Student: The target is a stress-response A/B barrel domain-containing protein from unclassified Acidobacteriota.

Target sequence: MIRHIVLFNLKPDLEAADRDWLFGQIQGLGKIASARRLAINRLLDPREGWYKERISAEYGWALTMEFDDEDGLYAYQKDPQHVTVAAEIRKRVTNIKVVDFVNVTTFAG

Starting nanobody, numbered sequentially: QVQLQESGGGLEQPGGSLRLSCATSGVISGLLATGWYRQAPGKQRELVATFATDGSTYYADFVEGRFTISRDNAKNTVYLQMNGLRPEDTAVYYCHAVYDSGDDYLGDDYWGQGTQVTVSS

Structure prediction before any mutation:
Amino acid sequence: MIRHIVLFNLKPDLEAADRDWLFGQIQGLGKIASARRLAINRLLDPREGWYKERISAEYGWALTMEFDDEDGLYAYQKDPQHVTVAAEIRKRVTNIKVVDFVNVTTFAG
Amino acid sequence: QVQLQESGGGLEQPGGSLRLSCATSGVISGLLATGWYRQAPGKQRELVATFATDGSTYYADFVEGRFTISRDNAKNTVYLQMNGLRPEDTAVYYCHAVYDSGDDYLGDDYWGQGTQVTVSS
Repeated sequence: MIRHIVLFNLKPDLEAADRDWLFGQIQGLGKIASARRLAINRLLDPREGWYKERISAEYGWALTMEFDDEDGLYAYQKDPQHVTVAAEIRKRVTNIKVVDFVNVTTFAG
Repeated sequence: QVQLQESGGGLEQPGGSLRLSCATSGVISGLLATGWYRQAPGKQRELVATFATDGSTYYADFVEGRFTISRDNAKNTVYLQMNGLRPEDTAVYYCHAVYDSGDDYLGDDYWGQGTQVTVSS
């Protein structure tokens, strides 16, 4: 299992309607067969000041999803819907970072 | 510089057909996808169909099998064959192309000026 994480900041002058439109386009990527558990996540503003001082606040948002393997990841990356939506993301962010993790062990909670 | 020129829009009756064309010109390598968006009055722009370089296609759910996207490589032209037209298909249709920018995640995109499709009610 591969965990795909996209950290990003929206342009500061992006209007709420345009942000909502972009998030709708991103949500549509969940229909791509290989992409599982697609989620848009907002950076937590910690209640506890001591905790807030210990964590990074470099990125305000994260897009997260899972793939069974690299074949699924590359099928997603090449998917024409993804290619089109990624270009719309590019126009609306100031900075972006993508990280792919391979799952080693999952502990029961 | 990439330039996209749409044509083929017009007025049609319900159940009719139109063929939209998007001719691409300019000095470019790295084409990833070419497709069509539409925007009806008072609505946001929505993706209709996309043709990727490897020949794979995407269609929005509202197309319902009525539209077909295709490419003529010799002419650098992408077509949208629109059959079974409905009044709800009335919109400005925009050609959209995405090119490799050297960023594995993000591409550079280009838009045409749009062509009007009107389906009478």

Tutor: All structures and outcomes here are computed, with no affinity measured.

Student: What does Ser56Tyr/Leu106Thr do to the nanobody? Ser56 in CDR2 grazes target Pro80, while Leu106 in CDR3 rests against target Ala86, Arg90 and Ile96.

Tutor: The candidate ranks worse and yields no reliable pose. Shortening the leucine may cost hydrophobic contact, but either substitution could be responsible.

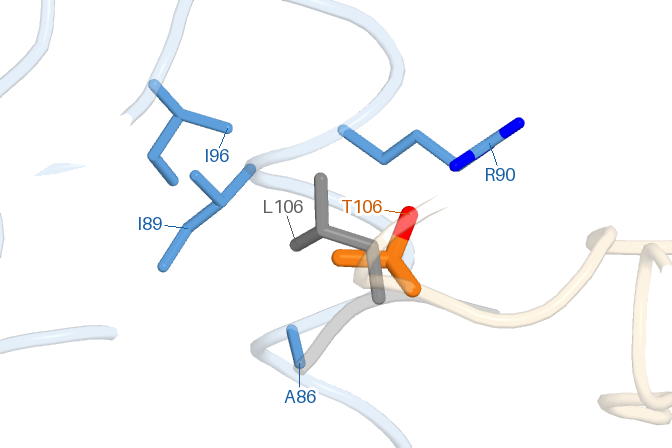
Leu106Thr overlaid on the earlier pose near target Ala86, Arg90 and Ile96, with the old side chain gray, the new orange and the target blue. Throughout, dashed lines are the polar contacts of just the one model drawn; the text counts only contacts that most of the models share.

Student: And Ser56Ala alone, beside target Pro80?

Tutor: The ranking holds level. Alanine settles against the proline ring, so the serine hydroxyl seems dispensable. We keep the starting design.

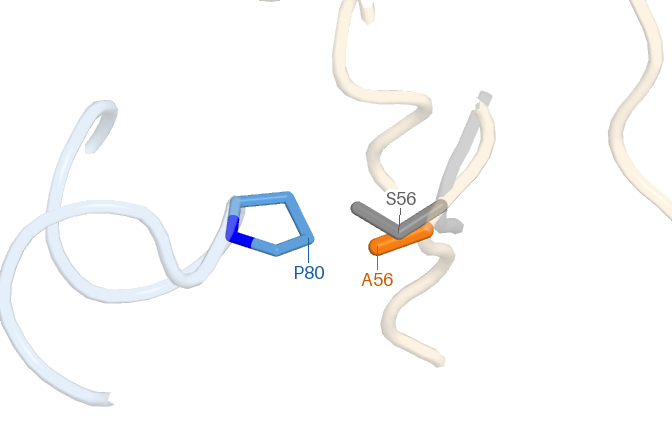
Ser56Ala beside target Pro80.

Student: Tyr105 in CDR3 lies against the target's strand residue Val98. What about Tyr105Phe?

Tutor: It performs about the same. Phenylalanine only brushes target Gln77 and Ala86, while the nanobody's Leu106 gains a backbone hydrogen bond to target Ala87. The changes may offset each other.

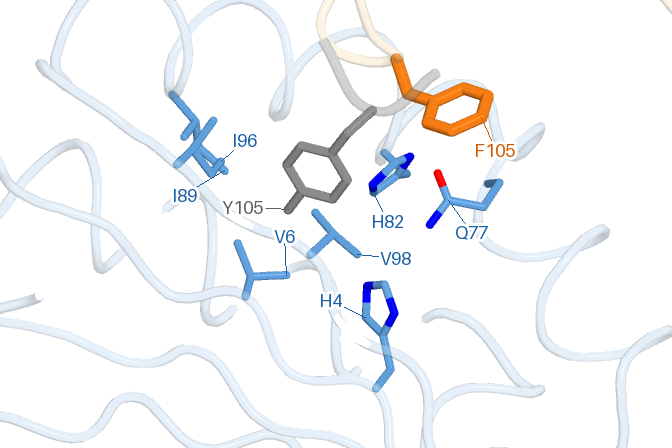
Tyr105Phe near target Gln77 and Val98.

Student: How about Leu32Ile/Asp109Asn? Leu32 in CDR1 contacts target Val83. Asp109 in CDR3 touches target Ala87 and forms a salt bridge with Lys91, but sits near the like-charged Glu88.

Tutor: The pair underperforms in silico. Without a trustworthy pose, I cannot separate the effect of isoleucine's branching from that of the lost charge.

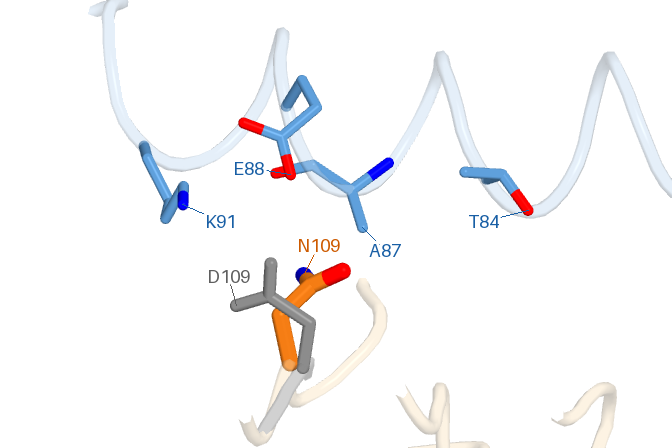
Asp109Asn overlaid on the earlier pose near target Glu88 and Lys91.

Student: Gly107 in CDR3 makes only glancing contact with target Ala87 and Arg90. What does Gly107Pro do?

Tutor: The modelled interaction gets much stronger, and this becomes the working design. Proline nestles against Ala86 and Ala87 on the target helix. Neighboring Leu106 trades target Ala86 for Ile89, and Asp108 leans onto target Arg90. The ring probably covers the small alanines while stiffening a loop that glycine leaves flexible.

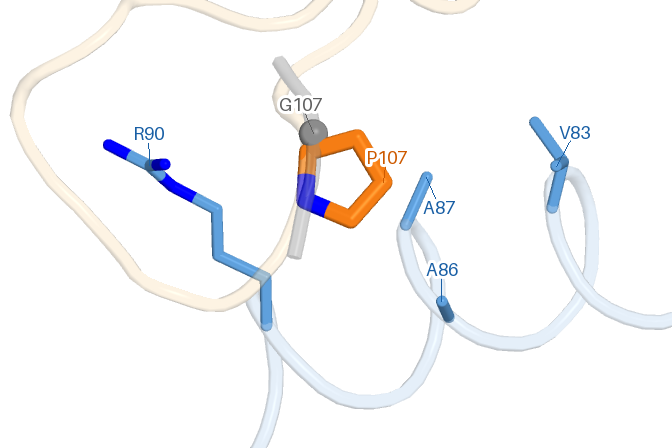
Gly107Pro against target Ala86 and Ala87.

Student: Asp109 still lies by target Ala87, repelling Glu88 and pairing with Lys91. What about Asp109Tyr?

Tutor: That ranks far worse. Tyrosine touches all three, but the salt bridge is gone. A bulky ring seems a poor substitute at this charged spot.

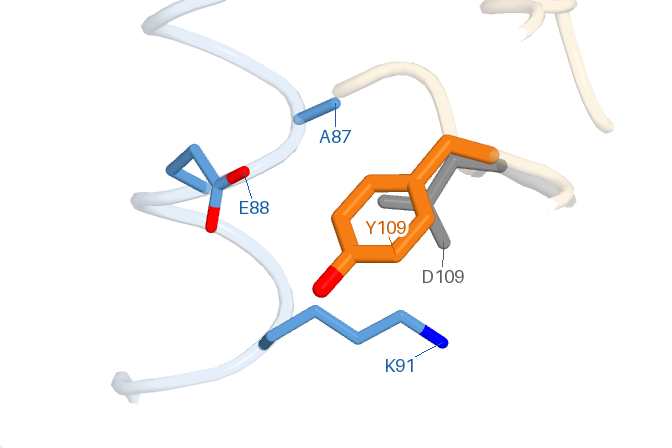
Asp109Tyr near target Ala87, Glu88 and Lys91.

Student: The nanobody's own Val98, in CDR3, meets target Val83 and Ala87. How does Val98Phe fare?

Tutor: The modelled interface deteriorates sharply, and no dependable pose emerges. Valine lies close against the helix, where there is probably no room for a phenyl ring.

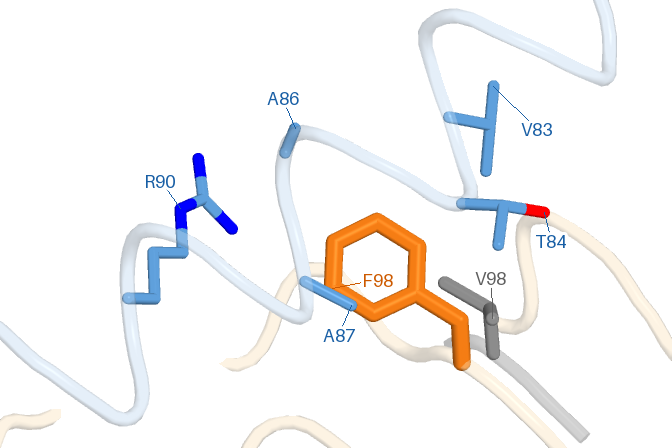
Nanobody Val98Phe near target Val83 and Ala87.

Student: What about Tyr99Phe/Asp109Ser? Tyr99 in CDR3 has no consistent target contact, and Asp109 sits between target Glu88 and Lys91.

Tutor: This candidate outperforms the working design in silico and replaces it. Ser109 hydrogen-bonds to target Glu88 and makes a backbone hydrogen bond with Lys91. The nanobody's His96 and Trp111 also reach Glu88, and its Arg45 packs against target Trp21. Phe99 stays off the interface. Relieving repulsion plausibly lets the loop approach the glutamate, though this pair alone cannot assign credit.

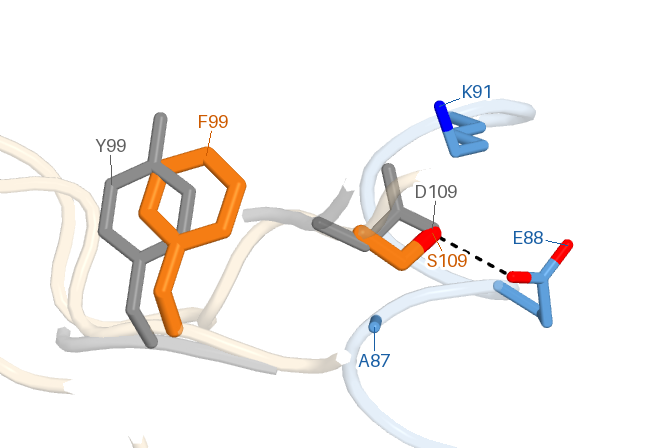
Tyr99Phe/Asp109Ser with target Ala87, Glu88 and Lys91.

Student: With Ser109 bonded to target Glu88 and Lys91, what happens with Ser109Arg?

Tutor: It ranks much worse, with no credible pose. Arginine could in principle pair with the glutamate, but it is long and brings positive charge near the lysine. Either might be the obstacle.

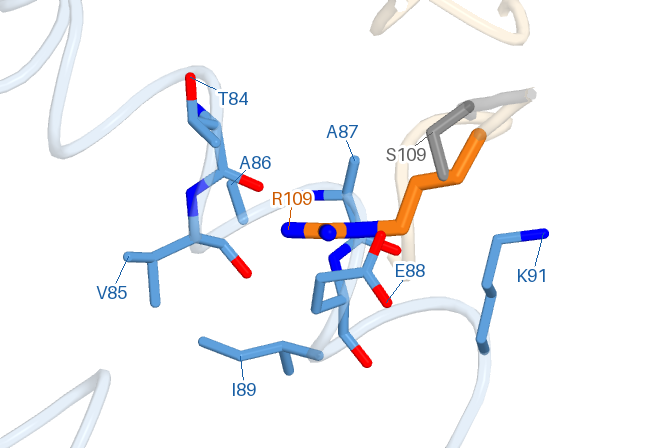
Ser109Arg overlaid on the earlier pose near target Glu88 and Lys91.

Student: His96 in CDR3 hydrogen-bonds to target Glu88. What does His96Tyr do?

Tutor: The modelled interaction gets weaker. Tyrosine turns to target Thr84, packing and hydrogen-bonding there. Meanwhile the nanobody's Trp111 leaves Glu88, and Asp108 loses a salt bridge with target Lys91. The new contacts apparently do not repay that disruption.

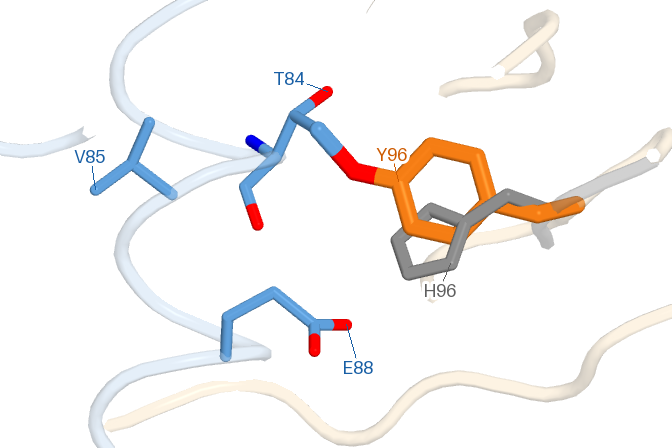
His96Tyr near target Thr84 and Glu88.

Student: And Ala33Leu/Ser109Tyr? Ala33 in CDR1 skims target Val83 and Thr84, while Ser109 bonds to target Glu88 and Lys91.

Tutor: The candidate underperforms badly in silico and cannot be placed with confidence. Both side chains grow, so crowding is plausible. Tyrosine at 109 has already fared poorly alone, leaving the leucine's role unknown.

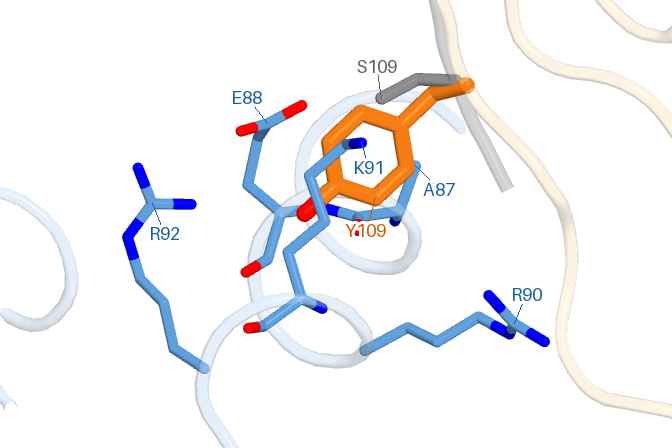
Ser109Tyr overlaid on the earlier pose near target Glu88 and Lys91.

Student: Asp104 in CDR3 forms a salt bridge with target Arg90. How does Asp104Glu compare?

Tutor: The ranking is essentially unchanged, although glutamate finds no lasting contact. This bridge may matter little, perhaps because the nanobody's Asp108 also pairs with that arginine.

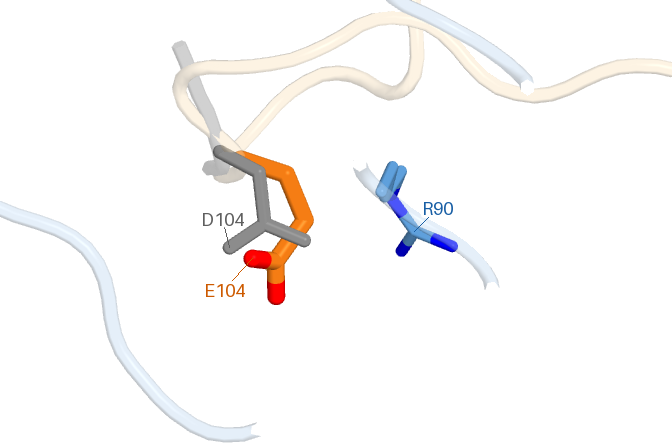
Asp104Glu near target Arg90.

Student: What about Tyr105Trp/Pro107Glu? Tyr105 contacts target Val98, and Pro107 covers target Ala86 and Ala87.

Tutor: The modelled interface deteriorates. Tryptophan moves onto target Arg90, glutamate only grazes Lys91, and the nanobody's Leu106 comes away from Arg90 and Ile96. Losing proline may unsettle the loop, but the larger ring could contribute too.

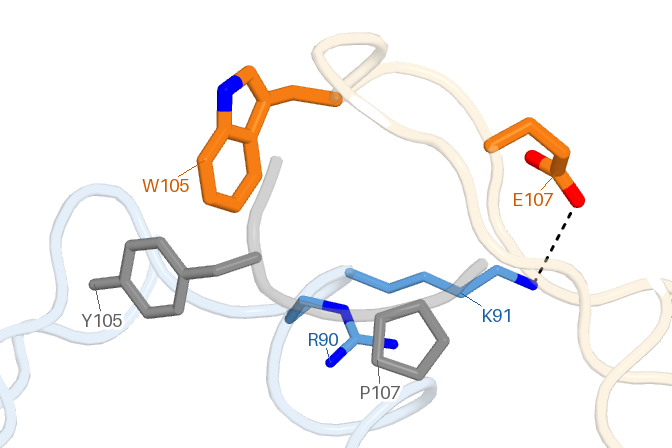
Tyr105Trp/Pro107Glu near target Arg90 and Lys91, with the earlier nanobody overlaid on the new pose.

Student: Ser109Asp would swap the serine bonded to target Glu88 and Lys91 for the original residue, keeping Phe99. What happens?

Tutor: It ranks worse. Aspartate regains its salt bridge with Lys91 but again faces Glu88's negative charge. The nanobody's Trp111 loses Glu88, and Asp108 loses Lys91. This isolates a benefit from serine, probably because it is small and bonds to the glutamate without repelling it.

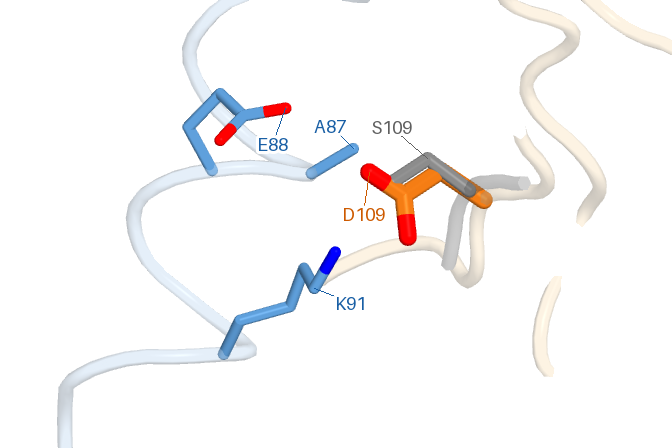
Ser109Asp near target Ala87, Glu88 and Lys91.

Student: How does Asp104Glu/Asp108Tyr fare? Both CDR3 aspartates form salt bridges with target Arg90, and Asp108 also pairs with Lys91.

Tutor: It ties with the working design. Glu104 keeps its bridge here, while Tyr108 lies along Arg90 and hydrogen-bonds to it. The nanobody's Tyr105 also picks up target Gln77. These contacts may compensate for the lost charge pairing.

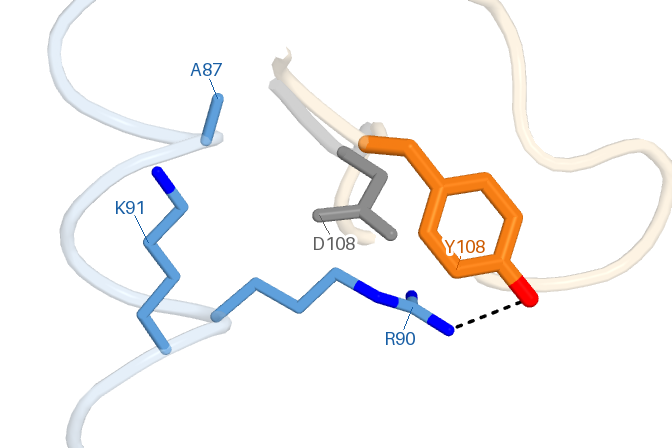
Asp108Tyr near target Arg90 and Lys91.

Student: And Asp108Tyr alone, replacing that partner of target Arg90 and Lys91?

Tutor: The modelled interaction is about as strong as before. Tyrosine again packs and hydrogen-bonds with Arg90, so position 108 apparently needs no negative charge. The working design keeps aspartate.

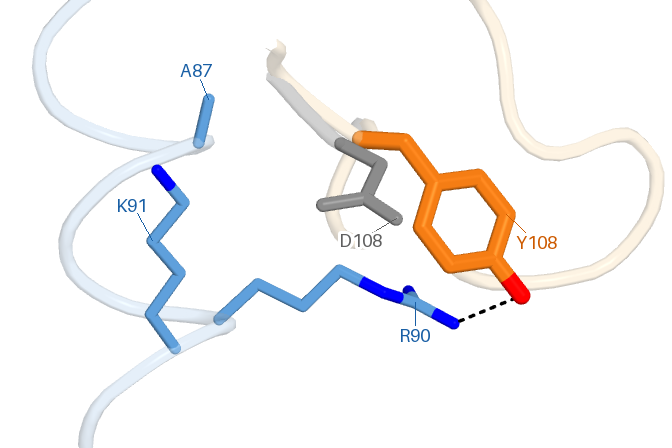
Asp108Tyr beside target Ala87, Arg90 and Lys91.

Student: What about Ser101Ala/Asp104Glu? Ser101 in CDR3 just reaches target Arg90, with which Asp104 pairs.

Tutor: There is no appreciable change in rank. Alanine remains at the fringe, and glutamate preserves the salt bridge. Both positions seem to tolerate conservative substitutions.

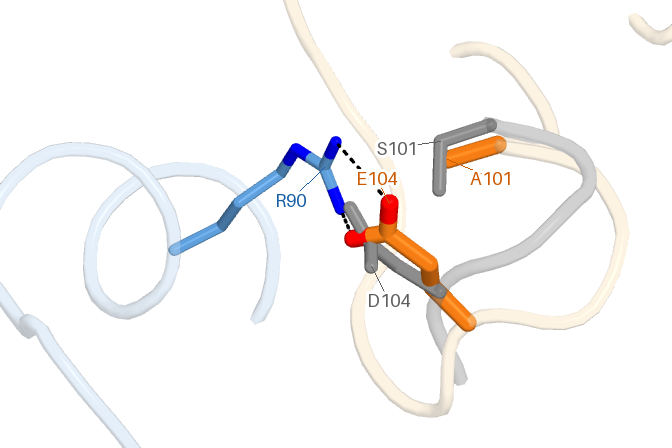
Ser101Ala/Asp104Glu near target Arg90.

Student: And Tyr105Pro/Asp108Phe, where Tyr105 contacts target Val98 and Asp108 pairs with target Arg90 and Lys91?

Tutor: The modelled interaction weakens. Proline hardly reaches target Ile96, and phenylalanine only brushes Ala87. Unlike tyrosine, phenylalanine has no hydroxyl to offer Arg90, and proline may distort the loop, but their effects cannot be separated.

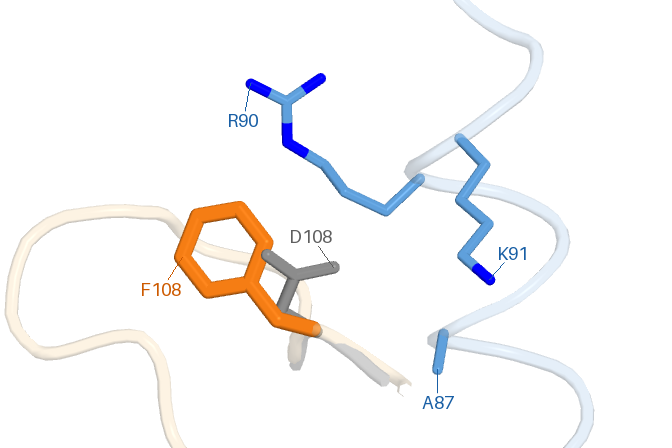
Asp108Phe near target Ala87, Arg90 and Lys91.

Student: Which design comes out best overall?

Tutor: The one carrying Tyr99Phe/Gly107Pro/Asp109Ser. It ranks far better than the start, with moderate confidence in its predicted interface.

Final sequence: QVQLQESGGGLEQPGGSLRLSCATSGVISGLLATGWYRQAPGKQRELVATFATDGSTYYADFVEGRFTISRDNAKNTVYLQMNGLRPEDTAVYYCHAVFDSGDDYLPDSYWGQGTQVTVSS

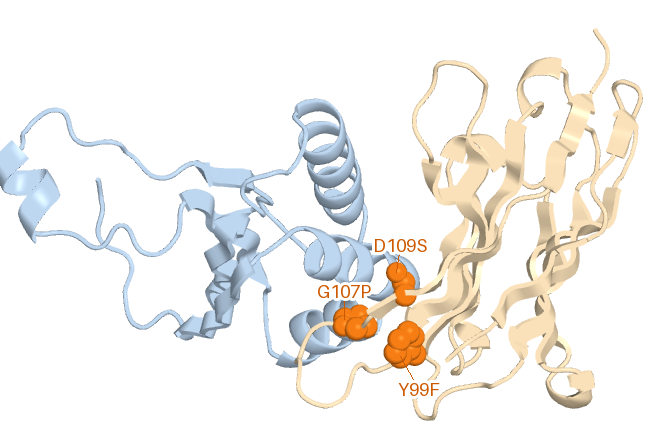
The final complex, with the target pale blue, the nanobody pale orange and the substituted side chains as orange spheres.

Student: So what does this target want from a binder?

Tutor: The predictions favor a close fit along the target's helical stretch from Pro80 to Lys91. That means compact nonpolar side chains on the nanobody: Val98 against target Val83 and Ala87, and Pro107 over Ala86 and Ala87. Leu106 extends the contact to target Arg90 and Ile96, though it is never varied alone.

At target Glu88, they favor histidine at nanobody position 96 and a small, neutral hydrogen-bonding residue, serine, at 109. Target Arg90 is more accommodating, accepting aspartate or tyrosine at 108 and either acid at 104.

The nanobody's Tyr37, Gln44 and Arg45 meet target Trp21, while Leu47, Thr50 and Tyr58 cover the patch around target Pro80 and Thr84, and Asp61 pairs with target Lys31. Their preferences remain untested.

The predictions disfavor phenylalanine at nanobody position 98, tyrosine at 96, and tyrosine or arginine at 109. Aspartate there also trails serine: a salt bridge to target Lys91 seems a poor bargain when it puts negative charge beside Glu88.